How does a small helical protein grip a surface where greasy side chains lie among charged and polar ones? It has to cover the former while leaving the latter either a partner or access to water. The target posing this problem is a DivIVA domain-containing protein.

Target sequence: MADTTFPRMSGWKNGYDPKQVDSFFKRARESFERPTPQPGDLDSRAVRTVGFDLVRKGYHVAVVDAALDRLEDAFAKQARDRLIAQSGQDAWVQELTRVAASLRGRLVREAGERFDSPPAGVIGYDIAQVDDMCEKVNAYFTQGVAMSVDQVRRVLFKTAKGNKAYDEDQVDAFIDRVVEVMASVD

Starting minibinder: MSEDEKILEQIKEKVDPFEFKVVKYLYKHLKSPESDVSLEEFKKILKHLPNADEEAFELLIELYKRIKS

Backbone model:
């Protein structure tokens, strides 16, 4: 895990707020270096979901995103190594296949029925776009169609309301678990 | 084609595509010098592959024995 200053965006382009990025990477280093997990420590999910404000002459977005990808991978590996050390390779494979089975159970649901609607008055993700991604993920599992972890990490869905929308939290959690499973075996 | 590769190709036909990714992960782990997975532990691991049939299990056990011989 590198503790380096990132290059800045040039010209009129906005970049990530350096204070927010620096603070996050400091927390990440402290969390990663602890011998055992503590409440409030960062993990791979926190790295995957972090967001930063955009500011003039902030840190270069693509460079920070690449560093976050490597940091996420490092935390995921650390968690896997701890589980294997504590509970054996059997426990790791059991957890991996349990998560995969849960994901596949959701994927086989009918289009439009894979996730709940958002709460009343809350914006969600467009059902059609989420279902299209789910069909691709299903093909990865059932047909062996190649799919990179980065395709899933970077997916963007249009917003929607009411009966045209899926709940954002449920979809985000599902995507996070797909990333975890794919990164573990690819 | 090595004997291990021939066994892996047979396993590929007897499990689903995701399960085969898990099999390849296990194969690489077992070949690692630090691996200490026993046959009994390996058998427990195989039970986590719900679409693998008895023939796939037999092939996986054969593969284990070849690696650990």
């Amino acid at each position: 895990m590198a503790d380096t200053t990132f290059p800045r965006m040039s010209g009129w382009k906005n970049g990530y707020d350096p204070k927010q990025v620096d603070s996050f990477f400091k927390r990440a280093r402290e969390s990663f270096e602890r011998p055992t997990p503590q409440p409030g420590d960062l993990d791979s999910r926190a790295v995957r979901t972090v967001g930063f404000d955009l500011v003039r002459k902030g840190y270069h977005v693509a460079v920070v995103d690449a560093a976050l990808d490597r940091l996420e991978d490092a935390f995921a590996k650390q968690a896997r190594d701890r589980l294997i050390a504590q509970s054996g390779q059997d426990a790791w494979v059991q957890e991996l296949t349990r998560v995969a089975a849960s994901l596949r159970g959701r994927l086989v649901r009918e289009a439009g029925e894979r996730f709940d609607s958002p709460p009343a008055g809350v914006i969600g993700y467009d059902i059609a776009q989420v279902d299209d991604m789910c069909e691709k993920v299903n093909a990865y599992f059932t047909q062996g169609v190649a799919m990179s972890v980065d395709q899933v990490r970077r997916v963007l869905f249009k917003t929607a309301k009411g009966n045209k929308a899926y709940d954002e939290d449920q979809v985000d959690a599902f995507i996070d678990r797909v990333v975890e499973v794919m990164a573990s075996v690819d | 084609m090595s004997e291990d590769e021939k066994i892996l190709e047979q396993i590929k036909e007897k499990v689903d595509p995701f399960e085969f990714k898990v099999v390849k992960y296990l194969y690489k782990h077992l070949k690692s010098p630090e691996s200490d997975v026993s046959l009994e532990e390996f058998k427990k691991i195989l039970k986590h592959l719900p679409n693998a049939d008895e023939e796939a299990f037999e092939l996986l056990i054969e593969l284990y024995k070849r690696i650990k011989s």

All structures and binding changes here are computed, not measured in the lab. The binder has 69 residues, and below, numbers up to 69 refer to it and higher numbers to the target. Each step modifies the running best, initially the starting design.

Step 1. Is I45Y predicted to be harmful or helpful to the complex with the target?

Prediction: Very harmful. Ile45, in the binder's third helix, rests against the target's Gln89, Asp90 and Val93. With tyrosine there, the binder cannot be placed reliably, perhaps because the ring is too bulky for the space.

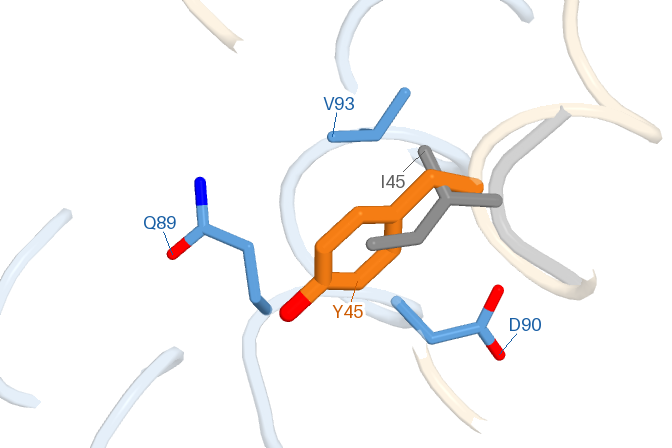
I45Y laid onto the earlier design's pose, with the old side chain gray, the new one orange, and target residues Gln89, Asp90 and Val93 blue. Each close-up shows one of several predicted models, with close polar atoms joined by dashes; a bond that most other predictions lack is treated as absent in the text.

Step 2. Does D16E/P17T/H48T make this a better binder in the model?

Prediction: No, a far worse one. In the running best, the loop residue Asp16 forms a salt bridge with Arg104, Pro17 in helix 2 lies against Thr142 to Gly144, and His48 in helix 3 hydrogen-bonds to Asp90. The variant has no dependable docked arrangement, and the blame cannot be divided among its substitutions.

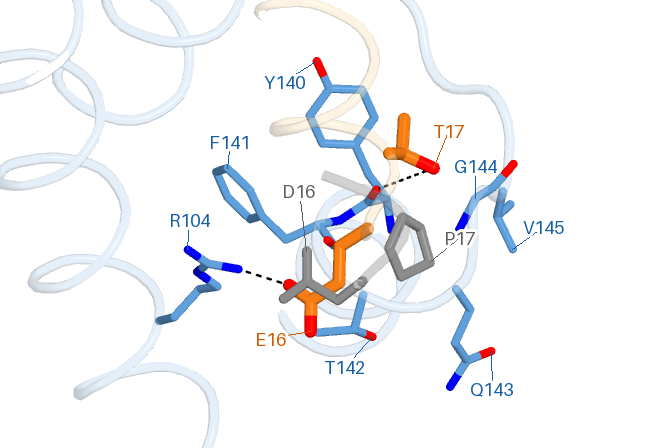
P17T and D16E, with target Arg104 and the stretch from Tyr140 to Val145.

Step 3. Is complex formation expected to be favoured or disfavoured by E41Y?

Prediction: Strongly disfavoured. Glu41, in helix 3, hydrogen-bonds to the backbone of Gln89 and Asp90. Tyrosine leaves the binder's position uncertain. A large ring may fit poorly where a carboxylate approaches the target's main chain.

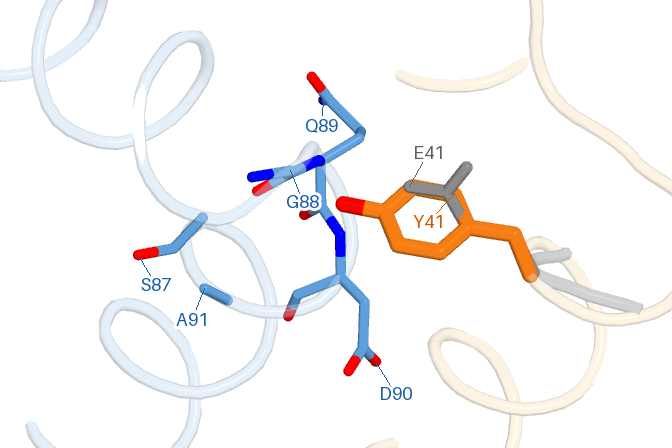
E41Y laid onto the earlier design's pose, beside target residues Ser87 to Ala91.

Step 4. Say we engineer K21H into the binder. Gain, loss, or no real change in predicted binding?

Prediction: Gain. Lys21, in helix 2, touches Tyr140 and Val185 and pairs with Asp186. Histidine gives up that salt bridge but adds Phe141 and Val181 to its neighbours. The binder's Phe18 also trades Val181 for Leu103, Arg104 and Leu107. A compact ring seems to suit this largely nonpolar patch better than a long, charged chain. K21H is carried forward.

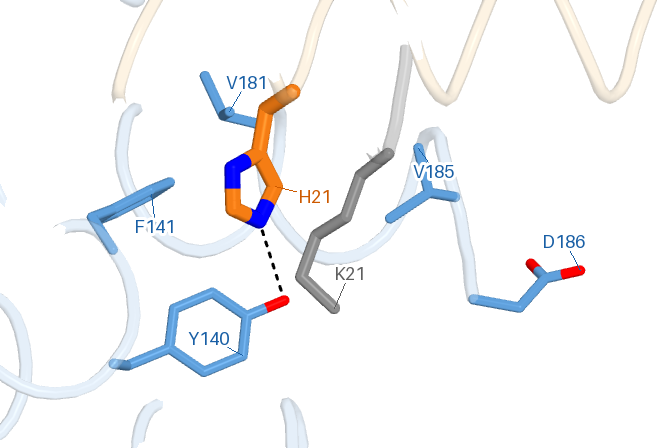
K21H among target residues Tyr140, Phe141, Val181, Val185 and Asp186.

Step 5. How would Y25I change the modelled interaction with the target?

Prediction: It would strengthen it. Tyr25, in helix 2, hydrogen-bonds to Gln89 and lies against Trp92, Val93, Leu96 and Ser184. Isoleucine lets go of Gln89 and Val93 but reaches Val181 and Val185, while the binder's His29 settles against Trp92. A closer hydrophobic fit plausibly outweighs the lost hydrogen bond. Y25I joins the running best.

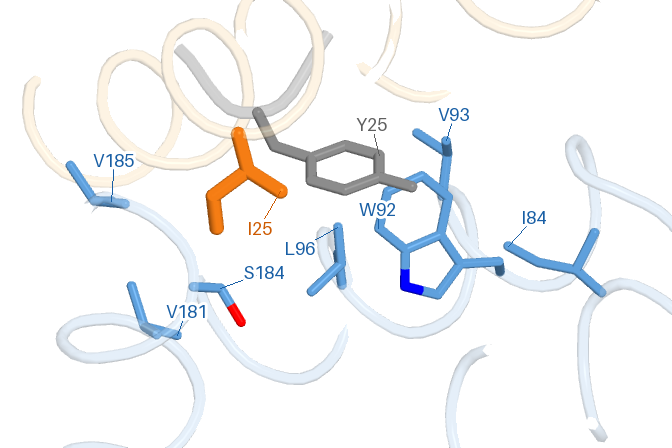
Y25I with target Trp92, Val93, Leu96, Val181, Ser184 and Val185.

Step 6. Is D4Y/I25Y/H29N harmful or helpful to the computed complex?

Prediction: Harmful. Position 4, in helix 1, makes no lasting contact in either form. Tyr25 hydrogen-bonds to Gln89 and Trp92 but loses Val181 and Val185. Further along helix 2, Asn29 only grazes Gln89, whereas histidine bonds to it and leans on Trp92. Reversing the previous step is a likely cost, though it is not isolated here.

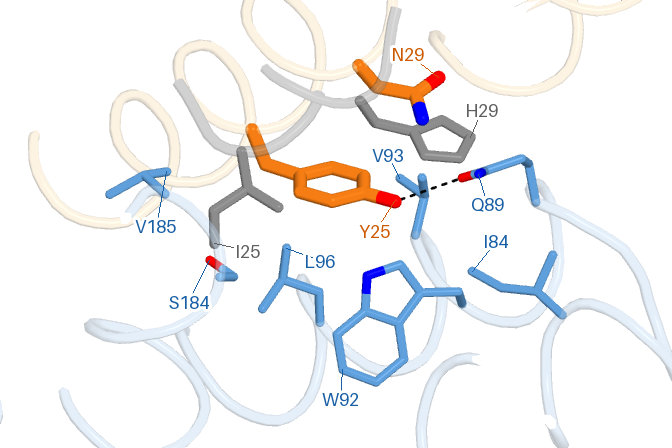
I25Y and H29N near target Gln89, Trp92, Val93 and Leu96.

Step 7. Is P17I/L49F/P50E expected to make this a better binder?

Prediction: Yes, it is. Ile17 touches Thr142, as proline does. In the loop after helix 3, Leu49 only brushes Thr97, while Phe49 covers both Val93 and Thr97. Glu50 loses proline's faint contact with Thr97. Elsewhere, His21 gains a hydrogen bond to the Phe141 backbone and parts from Tyr140 and Val185. The added aromatic packing may help, but the credit belongs to the set, and all three substitutions are kept.

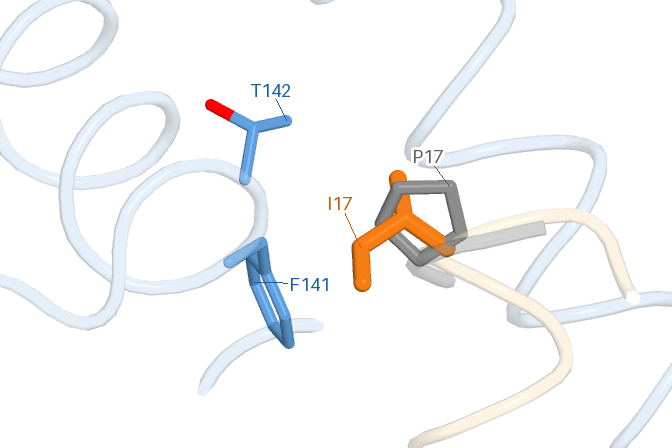
P17I beside target Phe141 and Thr142.

Step 8. In the model, is complex formation favoured or disfavoured by H29F?

Prediction: Neither; it is about the same. Phenylalanine cannot make histidine's hydrogen bond to Gln89, but it sits against both Gln89 and Trp92. Either ring appears adequate here, and the running best keeps His29.

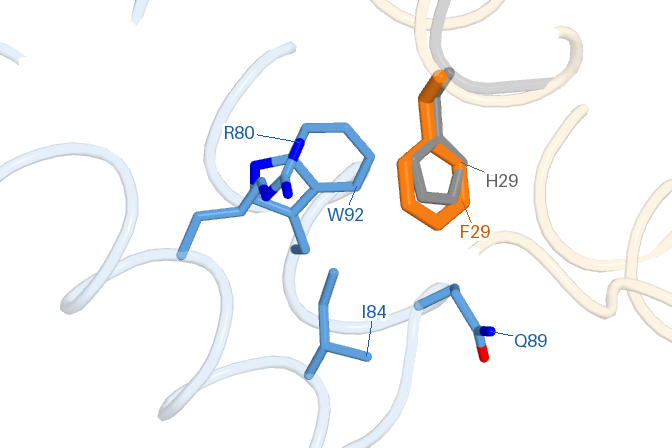
H29F with target Arg80, Ile84, Gln89 and Trp92.

Step 9. Say we introduce F18R/I25M/E41Q. Gain, loss, or no real change in computed binding?

Prediction: A large loss, and no trustworthy complex emerges. In the running best, Phe18 of helix 2 nestles among Ala100, Leu103, Arg104, Leu107, Phe141 and Thr142. Arginine would bring positive charge into a mostly nonpolar pocket beside another arginine. That is a reasonable suspect, but Ile25's packing is also at stake, and Glu41, by now only skimming Gln89, changes too.

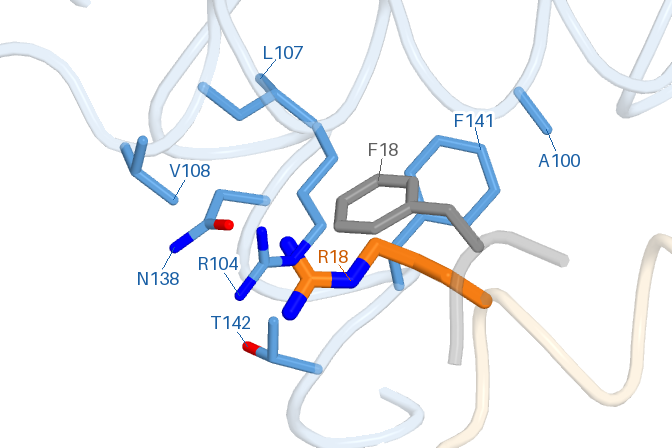
F18R among target Ala100, Arg104, Leu107, Phe141 and Thr142.

Step 10. How would I25L change the predicted interaction?

Prediction: It would weaken it greatly. Leucine retains Leu96 and Val185 but loses Trp92, Val181 and Ser184, and the binder's Lys24 slips off Val185. Because the two side chains are isomers, shape is the likely cause: isoleucine branches next to the backbone, leucine one carbon further out.

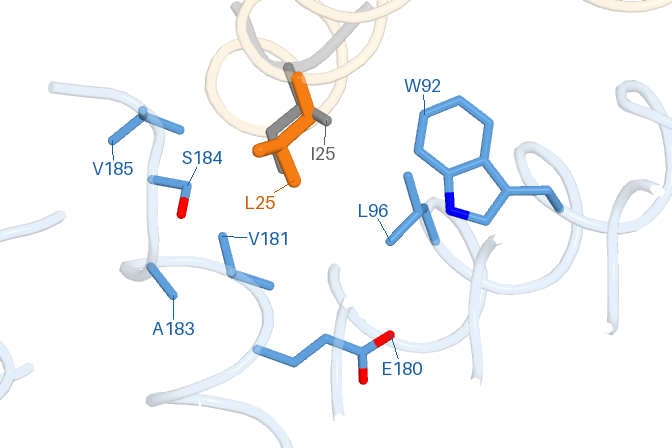
I25L with target Trp92, Leu96, Val181, Ser184 and Val185.

Step 11. Is I25Y alone expected to harm or help the complex?

Prediction: It harms it severely. Tyrosine again hydrogen-bonds to Gln89 and Trp92 at the expense of Val181 and Val185. His29 loses its own hold on Gln89 and Trp92, and Phe49 leaves Val93. The new polar bonds apparently cannot repay the disturbed packing, and Ile25 stays.

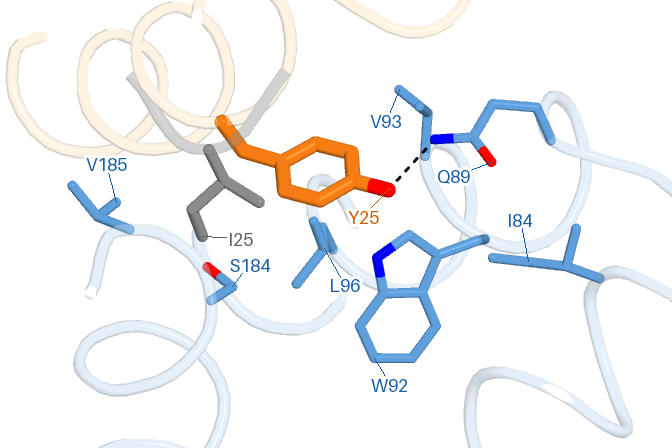
I25Y with target Gln89, Trp92, Leu96, Ser184 and Val185.

Step 12. Does I45N make this a better binder, as modelled?

Prediction: No, it is much the same. Asparagine stays against Val93 and turns isoleucine's contacts with Gln89 and Asp90 into hydrogen bonds, while Phe49 loses Val93. Together with step 1, this suggests that size matters more than polarity at position 45. The running best retains isoleucine.

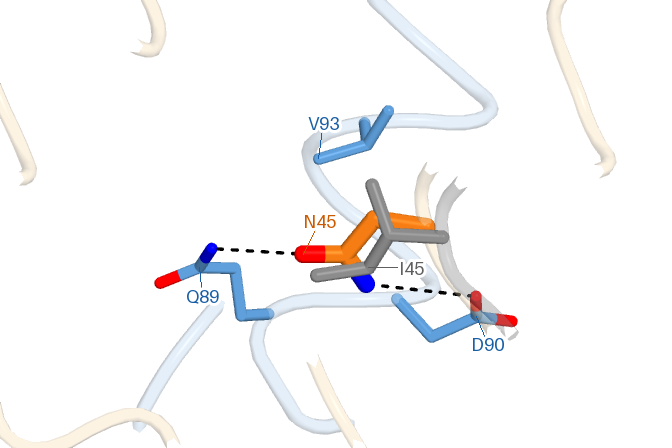
I45N beside target Gln89, Asp90 and Val93.

Step 13. Is complex formation predicted to be favoured or disfavoured by H48V?

Prediction: Strongly disfavoured. His48 hydrogen-bonds to Asp90 and also contacts Gln94 and Thr97. Valine touches Asp90, Val93 and Gln94, but its side chain offers the carboxylate no partner, which may be the main cost. The binder's Val22 and Phe49 also lose Thr97, and Phe18 loses Ala100.

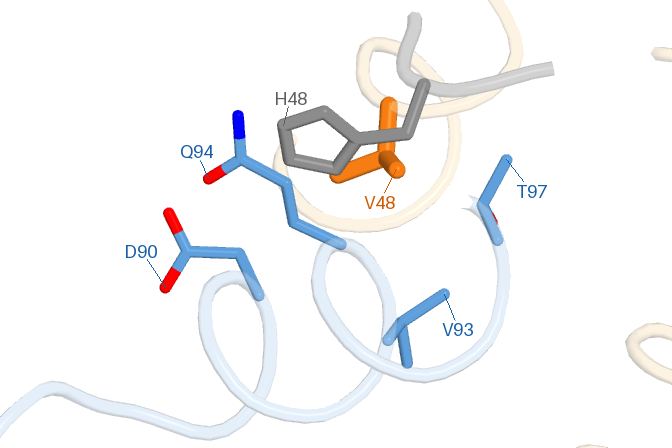
H48V with target Asp90, Val93, Gln94 and Thr97.

Step 14. Say we build in H48N. Gain, loss, or no real change in expected binding?

Prediction: No real change. Like valine, asparagine loses Thr97, yet it preserves the hydrogen bond to Asp90. The comparison points to that bond, more than the ring, as the useful feature. His48 remains in the running best.

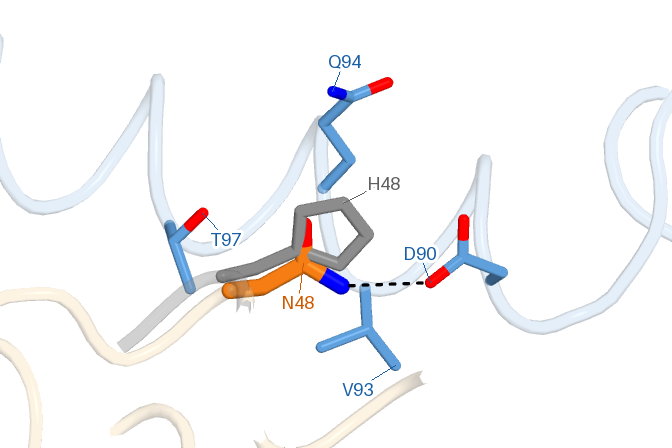
H48N with target Asp90, Val93, Gln94 and Thr97.

Step 15. How would H21R/I25Y/I67M change the computed interaction?

Prediction: It would weaken it greatly, leaving no credible placement for the binder. Arginine replaces the compact His21 that bonds to the Phe141 backbone, while Ile67, in helix 4, has no steady contact to lose. I25Y is already very damaging alone in step 11, so this result says little about the other two substitutions.

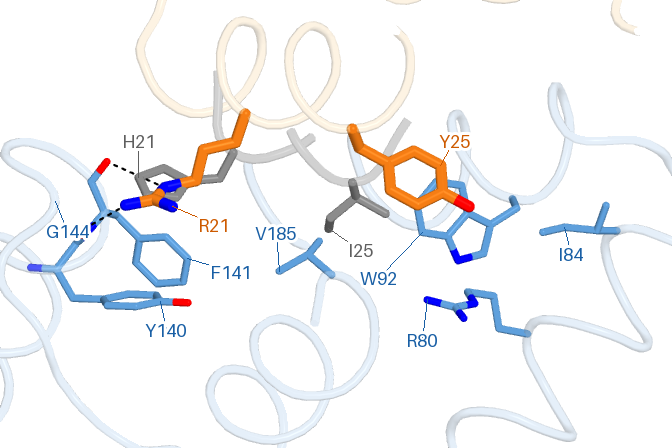
I25Y and H21R with target Trp92, Tyr140, Phe141 and Val185.

The best design overall comes from step 7. It carries P17I/K21H/Y25I/L49F/P50E and is predicted to bind far better than the start, through a confidently modelled interface.

Final sequence: MSEDEKILEQIKEKVDIFEFHVVKILYKHLKSPESDVSLEEFKKILKHFENADEEAFELLIELYKRIKS

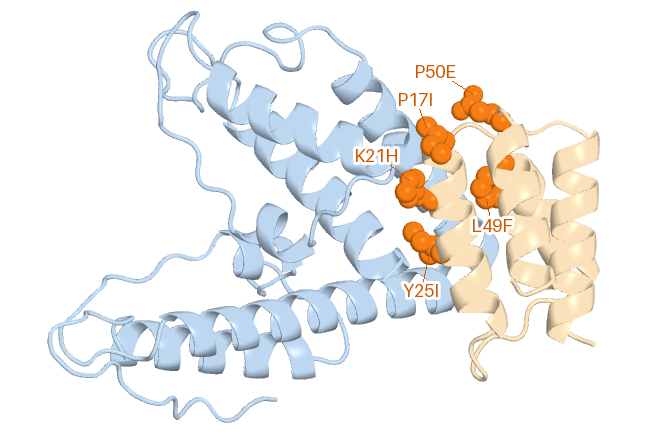
The whole final complex, with the target pale blue, the binder pale orange, and side chains that differ from the start as orange spheres.

For this target, the predictions favour a closely fitted hydrophobic face on binder helix 2. The clearest preference is for isoleucine at 25, bridging the target's Trp92 and Leu96 to Val181 and Val185. Histidine is preferred to lysine at 21, beside Phe141. Phe18 fills the pocket by Leu103 and Leu107, although it is never varied alone, and Phe49 covers Val93 and Thr97 as part of a favourable group of substitutions.

Around this core, the predictions favour a hydrogen-bond partner for Asp90 at position 48, either histidine or asparagine. Position 45 accepts a medium-sized isoleucine or asparagine, and position 29 a histidine or phenylalanine ring. They argue against tyrosine at 41 or 45, valine at 48, and leucine or tyrosine at 25, where neither similar greasiness nor extra hydrogen bonds appear to replace a matching shape.